The target is a DUF3830 family protein from Lewinellaceae, or possibly one domain of it. Its site consists mostly of loops, with a little strand, and the binder is a 114-residue nanobody.

Target sequence: MSYFLLNSHYLGSIRFHMYSEEAPNTVAAFLETLPFSRLFYHARVSGREIWIDDAPLLDIPQENASVFARPGEIVIGPKAPARNKIVGCIGIFYGEGQLLDCGNIFGKVFDEDLHRLADLGDAIWRQGAQQLQFTQKAGPQ

Starting nanobody: QVQLVETGGGLVQPGGSLRLSCTASGFTVSDNVMTWYRQAPGKQRELVAVIDPRDDRTNYTDSVRGRFTISRDNTKNMVYLQMNSLKPEDTAVYYCNVGGSDSWGQGTQVTVSS

Structure prediction before any mutation:
Amino acid sequence: MSYFLLNSHYLGSIRFHMYSEEAPNTVAAFLETLPFSRLFYHARVSGREIWIDDAPLLDIPQENASVFARPGEIVIGPKAPARNKIVGCIGIFYGEGQLLDCGNIFGKVFDEDLHRLADLGDAIWRQGAQQLQFTQKAGPQ
Amino acid sequence: QVQLVETGGGLVQPGGSLRLSCTASGFTVSDNVMTWYRQAPGKQRELVAVIDPRDDRTNYTDSVRGRFTISRDNTKNMVYLQMNSLKPEDTAVYYCNVGGSDSWGQGTQVTVSS
Repeated sequence: MSYFLLNSHYLGSIRFHMYSEEAPNTVAAFLETLPFSRLFYHARVSGREIWIDDAPLLDIPQENASVFARPGEIVIGPKAPARNKIVGCIGIFYGEGQLLDCGNIFGKVFDEDLHRLADLGDAIWRQGAQQLQFTQKAGPQ
Repeated sequence: QVQLVETGGGLVQPGGSLRLSCTASGFTVSDNVMTWYRQAPGKQRELVAVIDPRDDRTNYTDSVRGRFTISRDNTKNMVYLQMNSLKPEDTAVYYCNVGGSDSWGQGTQVTVSS
């Protein structure tokens, strides 16, 4: 089963399975951008979320789109419809949360790694933004 | 191609109730985030209620929570807003919307006045 990783220098790798059946175009487009690194911030409004506003721009429509994320889910703002408030954003939720606009829900952290994602979210909340890297299946095994 | 037609508005006394309907065409309501917005004269359009295709989860702006209920009928491809305990502050043109799109109907006027 293929997956992608979010790598933290301090907390190790966090594995995400992909919603390939629900969001096939989003998954495919996202994987083509890997690897990349960004400075992740903690959300101020949407709950237990870490996020960026400088994600690679994907030429994707709404797909498996929602304004509610479940714990462990990763979302990306679609290009359409026009004026989506979260275009260029990736959000990763470690608790229940509501997005500012419709986002494509395209993956979820492995259950075994949810605690590590929560620790990362807490670290970013308490200590500030961290540089994190997305890679595909290049982690420790 | 995407069309949204709002109906059910009217004049009502404070404390009254109205049920708004949104008839959708060109897309499937059950597959999309659906929202109600409202716009009073001289103000920006503001979000009122949302219903999400994931488990029909809903949320509301604070000023209407407990008084308004968003729902949908997937067989008729319609969205509803049940508005109870109406206040003069609820006076506005009400619009439904799909997925945050730029497609808007004409809206339906709700006026709450003695």

Every complex here is a computed model, and every binding outcome is predicted from such models rather than measured. Residues are numbered sequentially along each chain, not by an antibody scheme.

At the start, the binder's Val33 in CDR1 and Asp52 in CDR2 meet the target loop around Ser66. Its Arg54, Asp55 and Arg57 form salt bridges with target Glu73, Arg70 and Glu96, respectively. Each candidate is made from, and compared with, the best design so far, called the parent.

## Position 102

What happens when the binder's CDR3 takes the swap Asp102 to Glu? Predicted affinity is essentially unchanged, and the parent stays. Aspartate only grazes target Arg83, while the longer glutamate rests against it, to no evident advantage.

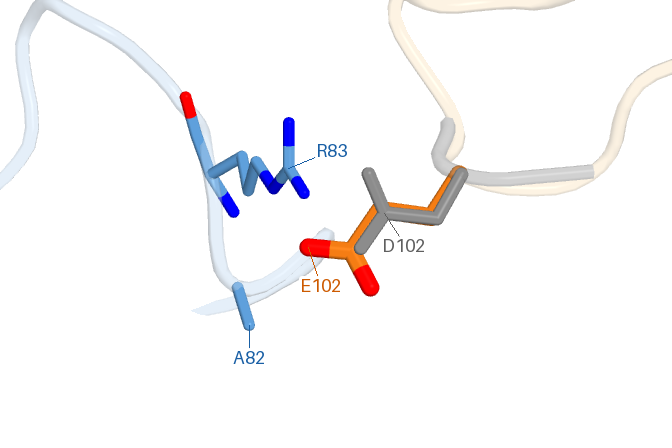
Asp102 to Glu beside target Ala82 and Arg83, with the old side chain gray, the new one orange and target residues blue. These views use one predicted model apiece and draw its polar contacts as dashes; the discussion ignores those that don't recur across predictions.

## Positions 59 and 99

What about Asn59 to Ile in CDR2, together with Gly99 to Asn in CDR3? The pair is predicted to strengthen binding, and this candidate becomes the parent. Position 59 trades a hydrogen bond to target Gln98 for packing against it, and still touches target Phe68, whose ring may suit a hydrophobic neighbor. Position 99 keeps its backbone hydrogen bond to target Gln62. Neither swap can be credited alone.

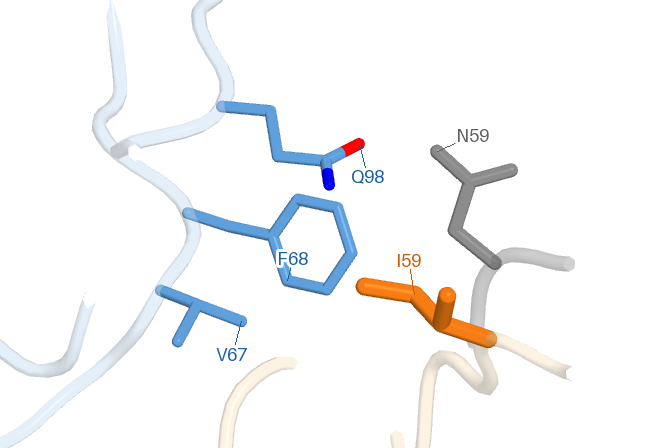
Asn59 to Ile beside target Val67, Phe68 and Gln98.

## Position 33

How does Val33 to Arg in CDR1 fare? It is strongly disfavored by the calculation. Valine nestles against target Ser66 and Cys102, whereas the arginine candidate cannot be placed reliably. A long, charged side chain probably does not fit there.

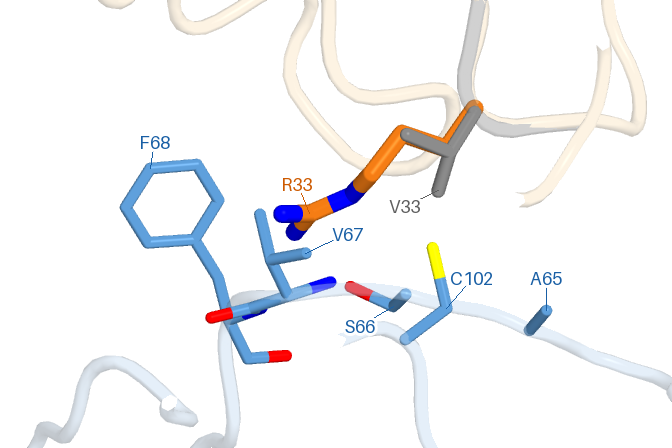
Val33 to Arg, laid onto the parent's pose, near target Ser66, Phe68 and Cys102.

## Position 100

What follows from Gly100 to Met in CDR3? Predicted affinity increases, and the swap is carried forward into a new parent. Glycine offers only a backbone hydrogen bond to target Arg83. Methionine keeps it and reaches target Val67 and Cys102, plausibly covering nonpolar surface with its flexible side chain. Nearby, binder Asn99 gains contact with target Cys102, and binder Asp102 with target Pro81.

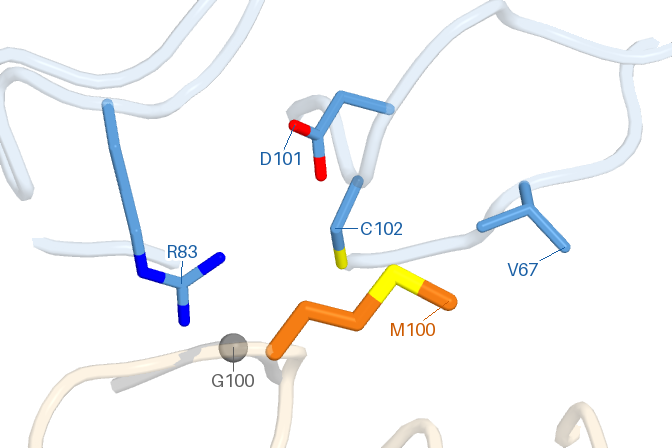
Gly100 to Met among target Val67, Arg83, Asp101 and Cys102.

## Positions 57 and 99

What if Arg57 to Ala accompanies Asn99 to Trp? Predicted affinity falls steeply. In the parent, Arg57 meets target Phe68 and Glu96, while Asn99 lies against target Ala65 and Cys102. The candidate has no dependable modeled position, which could reflect the missing salt bridge, the bulky ring or both.

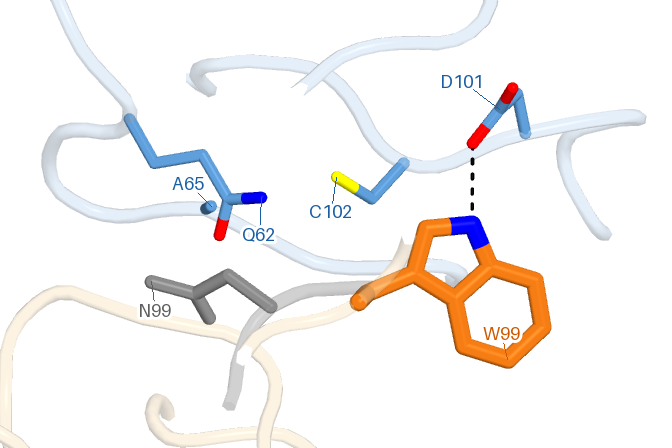
Asn99 to Trp near target Gln62, Ala65, Asp101 and Cys102.

## Positions 52 and 101

How do Asp52 to Ser and Ser101 to Asp fare together? They are expected to reduce affinity greatly. Binder Asp52 hydrogen-bonds to target Ser66 and the Val67 backbone, while binder Ser101 bonds through its backbone to target Arg83. Serine may be too short at 52, but the new complex is too uncertain to show this, and either swap could be responsible.

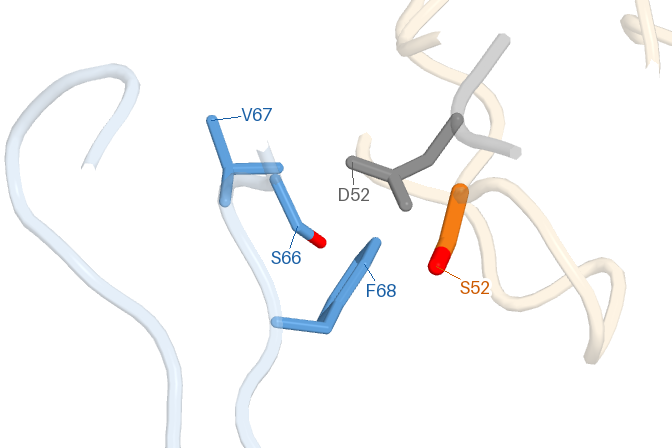
Asp52 to Ser beside target Ser66, Val67 and Phe68.

## Positions 54 and 55

What do Arg54 to Glu and Asp55 to Glu do in CDR2? They are predicted to weaken binding. The salt bridges to target Glu73 and Arg70 disappear, neither glutamate finds a lasting partner, and the nanobody sits differently. Repulsion between the new Glu54 and target Glu73 may contribute.

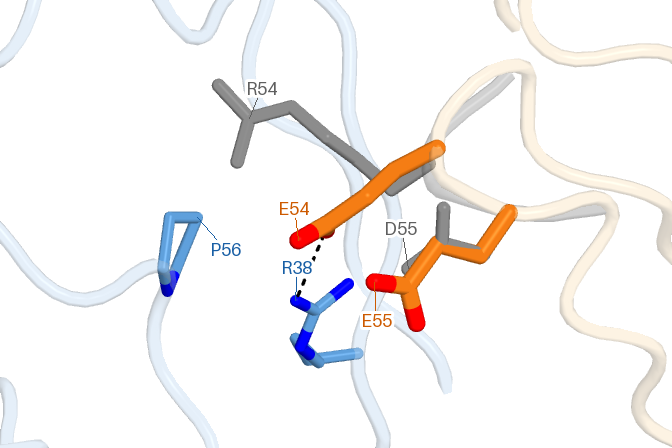
Arg54 to Glu and Asp55 to Glu, with the parent laid onto the new pose, near target Arg38 and Pro56.

## Position 52

And Asp52 to Trp on its own? The calculation heavily disfavors it. No trustworthy arrangement emerges, likely because a large ring cannot reproduce aspartate's compact hydrogen bonding to target Ser66 and Val67.

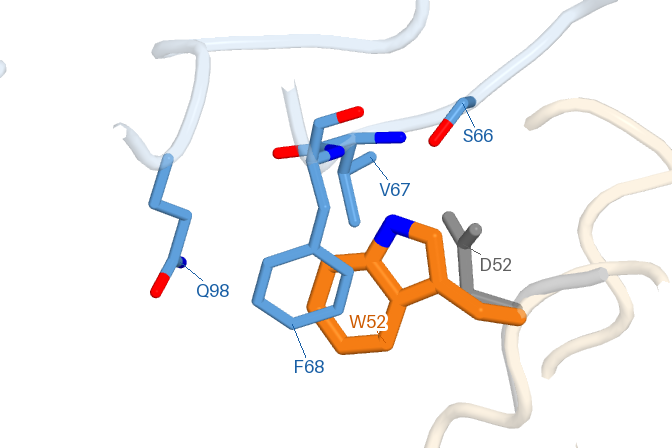
Asp52 to Trp, laid onto the parent's pose, near target Ser66, Val67, Phe68 and Gln98.

## Position 33

What comes of Val33 to Leu? Predicted affinity decreases sharply. Leucine keeps valine's contacts and adds target Phe68, but binder Asp52 loses its hydrogen bond to the target Val67 backbone, and binder Arg54 leaves target Ile105. One extra carbon and a different branch point seem enough to disturb CDR2.

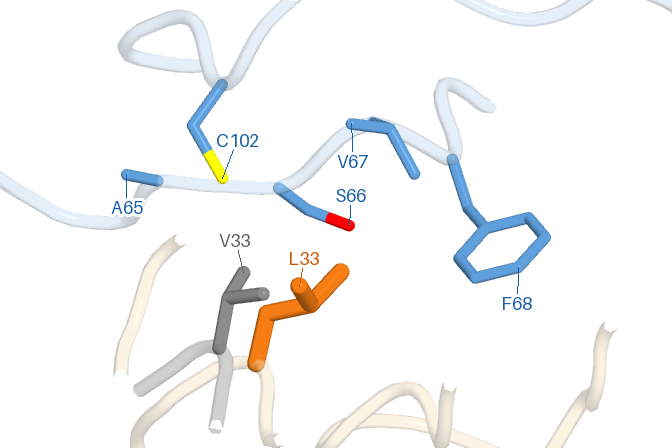
Val33 to Leu among target Ser66, Val67, Phe68 and Cys102.

## Positions 33 and 52

Where do Val33 to Asp and Asp52 to Thr lead? They are predicted to weaken binding severely. Both original residues touch target Ser66, and the candidate cannot be positioned with confidence. Charge in valine's snug space, or altered hydrogen bonding at 52, could explain this.

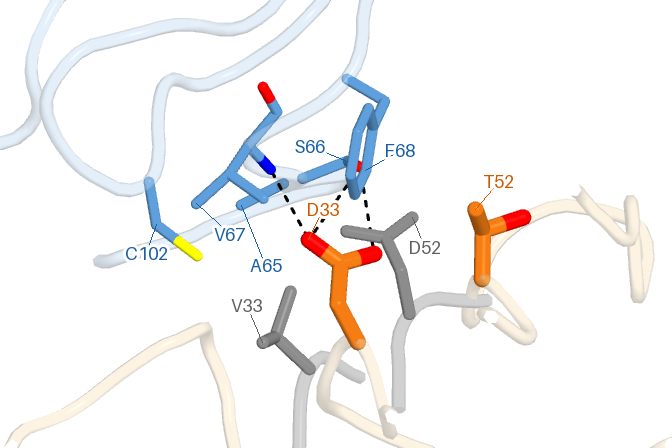
Val33 to Asp and Asp52 to Thr near target Ser66, Val67, Phe68 and Cys102.

## Position 57

How does CDR2 respond to Arg57 to Phe? The swap is expected to reduce affinity. Phenylalanine still lies against target Phe68 but cannot form the salt bridge to target Glu96. Packing shifts elsewhere, apparently without making up the loss.

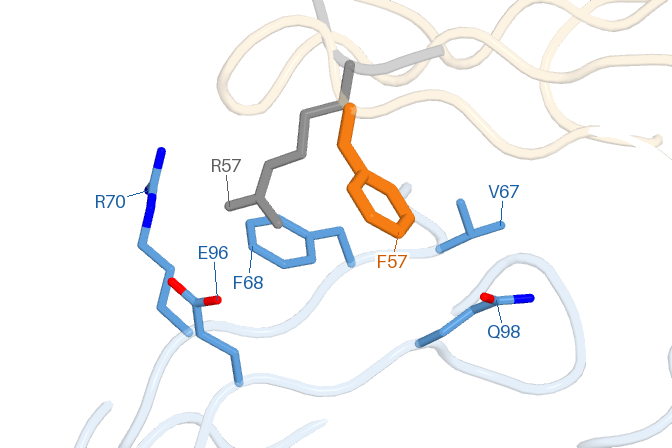
Arg57 to Phe beside target Phe68, Arg70 and Glu96.

## Positions 101 and 102

What about Ser101 to Phe with Asp102 to Arg in CDR3? Predicted affinity drops substantially. Phe101 touches target Gln62 and Pro81, and Arg102 pairs with target Asp101 and contacts target Arg83. However, the parent's salt bridge to Arg83 is gone, as is the backbone hydrogen bond from position 101. These losses may outweigh the new contacts.

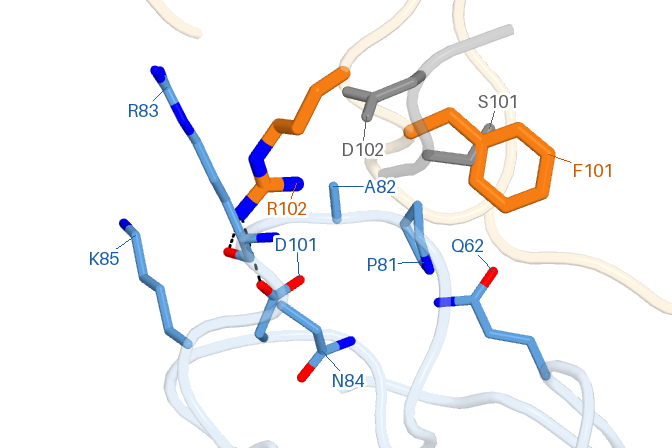
Ser101 to Phe and Asp102 to Arg near target Gln62, Pro81, Arg83 and Asp101.

## Position 52

What is the effect of Asp52 to Asn? It is disfavored by the calculation. Asparagine preserves the hydrogen bonds to target Ser66 and Val67, so local contacts do not explain the result. The missing charge may matter, as may binder Asp55 losing its salt bridge to target Arg70.

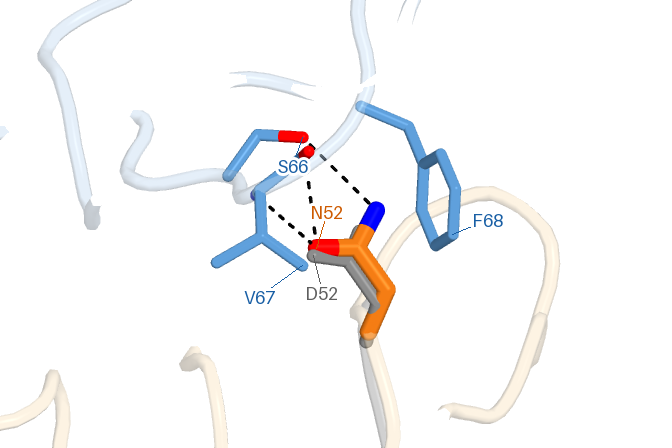
Asp52 to Asn beside target Ser66, Val67 and Phe68.

## Position 54

How does Arg54 to Gln compare with the parent? Predicted affinity decreases. On the target, arginine pairs with Glu73, hydrogen-bonds to the Phe68 backbone and touches Ile105. Glutamine instead bonds to the backbone of target Glu32 in a different pose, suggesting that arginine helps set the nanobody's orientation.

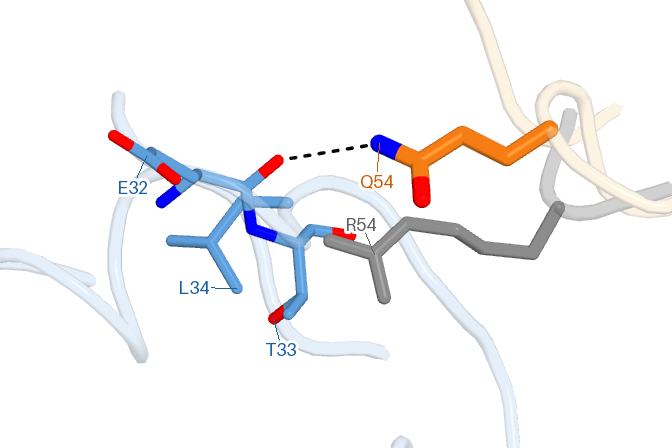
Arg54 to Gln, with the parent laid onto the new pose, near target Glu32, Thr33 and Leu34.

## Position 102

What does Asp102 to Ala do? It is predicted to weaken binding greatly. Alanine keeps neither the contact with target Pro81 nor the salt bridge to target Arg83, and binder Ser101 also loses its hydrogen bond to that arginine. The acidic side chain appears to hold this stretch of CDR3 in place.

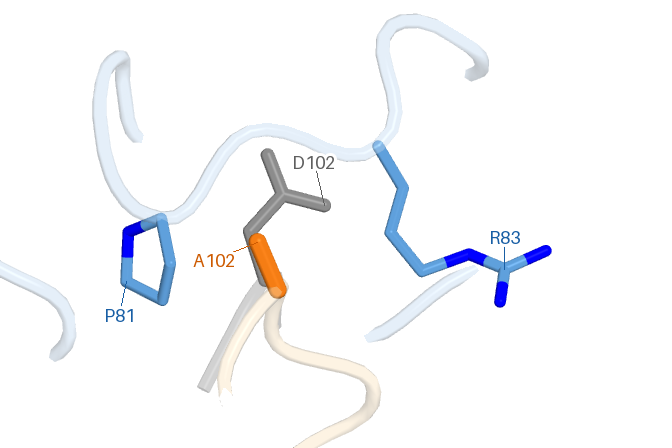
Asp102 to Ala beside target Pro81 and Arg83.

## Positions 54 and 55

What if Arg54 to Ile is combined with Asp55 to Arg? The pair is strongly disfavored by the calculation. The modeled placement is unreliable, but in the parent's pose these swaps would deprive target Glu73 of its partner and set a positive charge against target Arg70.

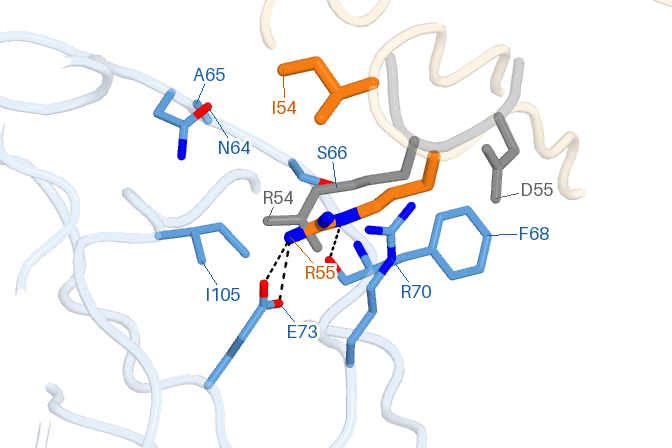
Arg54 to Ile and Asp55 to Arg near target Phe68, Arg70, Glu73 and Ile105.

## Position 53

How does Pro53 to Tyr in CDR2 turn out? It is expected to reduce affinity. Proline merely brushes target Ala65, whereas tyrosine hydrogen-bonds to target Asn64 and the Ala65 backbone and leans on Ser66. These gains do not account for the outcome; perhaps proline's rigidity supports the loop's shape.

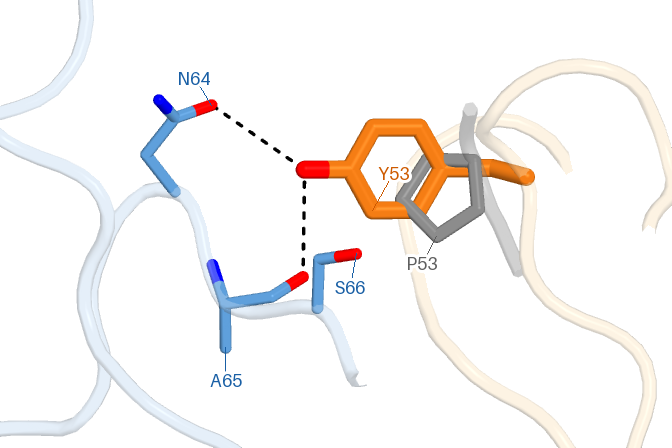
Pro53 to Tyr beside target Asn64, Ala65 and Ser66.

## Position 57

What happens with Arg57 to Asp? Predicted affinity falls markedly. Contact with target Phe68 survives, but the salt bridge to target Glu96 does not. A negative charge near that glutamate may explain why aspartate costs more than neutral phenylalanine.

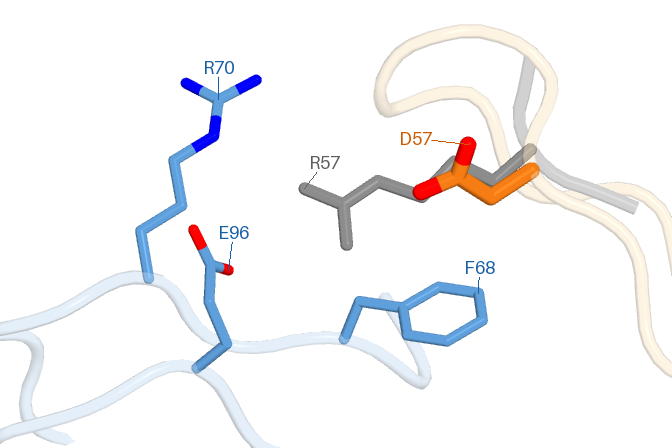
Arg57 to Asp beside target Phe68, Arg70 and Glu96.

## What the predictions favor

The best design overall carries Asn59 to Ile, Gly99 to Asn and Gly100 to Met, and is predicted to bind far more strongly than the starting nanobody.

Final sequence: QVQLVETGGGLVQPGGSLRLSCTASGFTVSDNVMTWYRQAPGKQRELVAVIDPRDDRTIYTDSVRGRFTISRDNTKNMVYLQMNSLKPEDTAVYYCNVNMSDSWGQGTQVTVSS

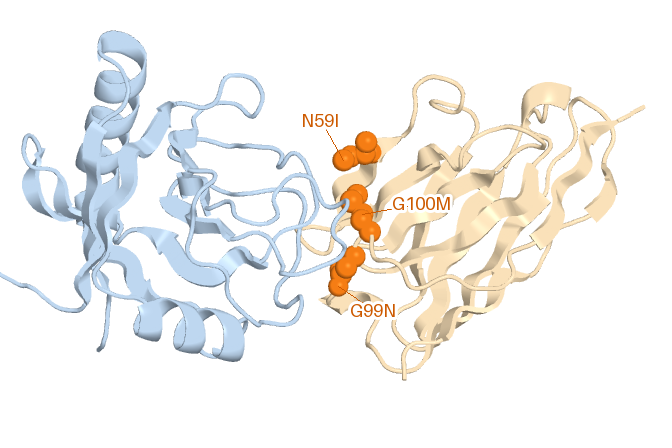
The whole final complex, with the target pale blue, the binder pale orange and side chains that differ from the start as orange spheres.

So what does this target want? Around its Ser66 to Phe68 loop and Cys102, the predictions favor a close fit from the binder: compact valine at 33, hydrogen-bonding aspartate at 52, proline at 53 and flexible, hydrophobic methionine at 100. Ile59 and Asn99 are favored as a pair.

Beyond that patch, they favor complementary charges: binder Arg54 for target Glu73, Arg57 for target Glu96, and an acidic residue at 102 for target Arg83. Binder Asp55 likewise matches target Arg70, though it is never changed alone.

The predictions argue against extra bulk at 33 or 52, against removing or reversing the paired charges, and against taking added contacts as proof of a better design.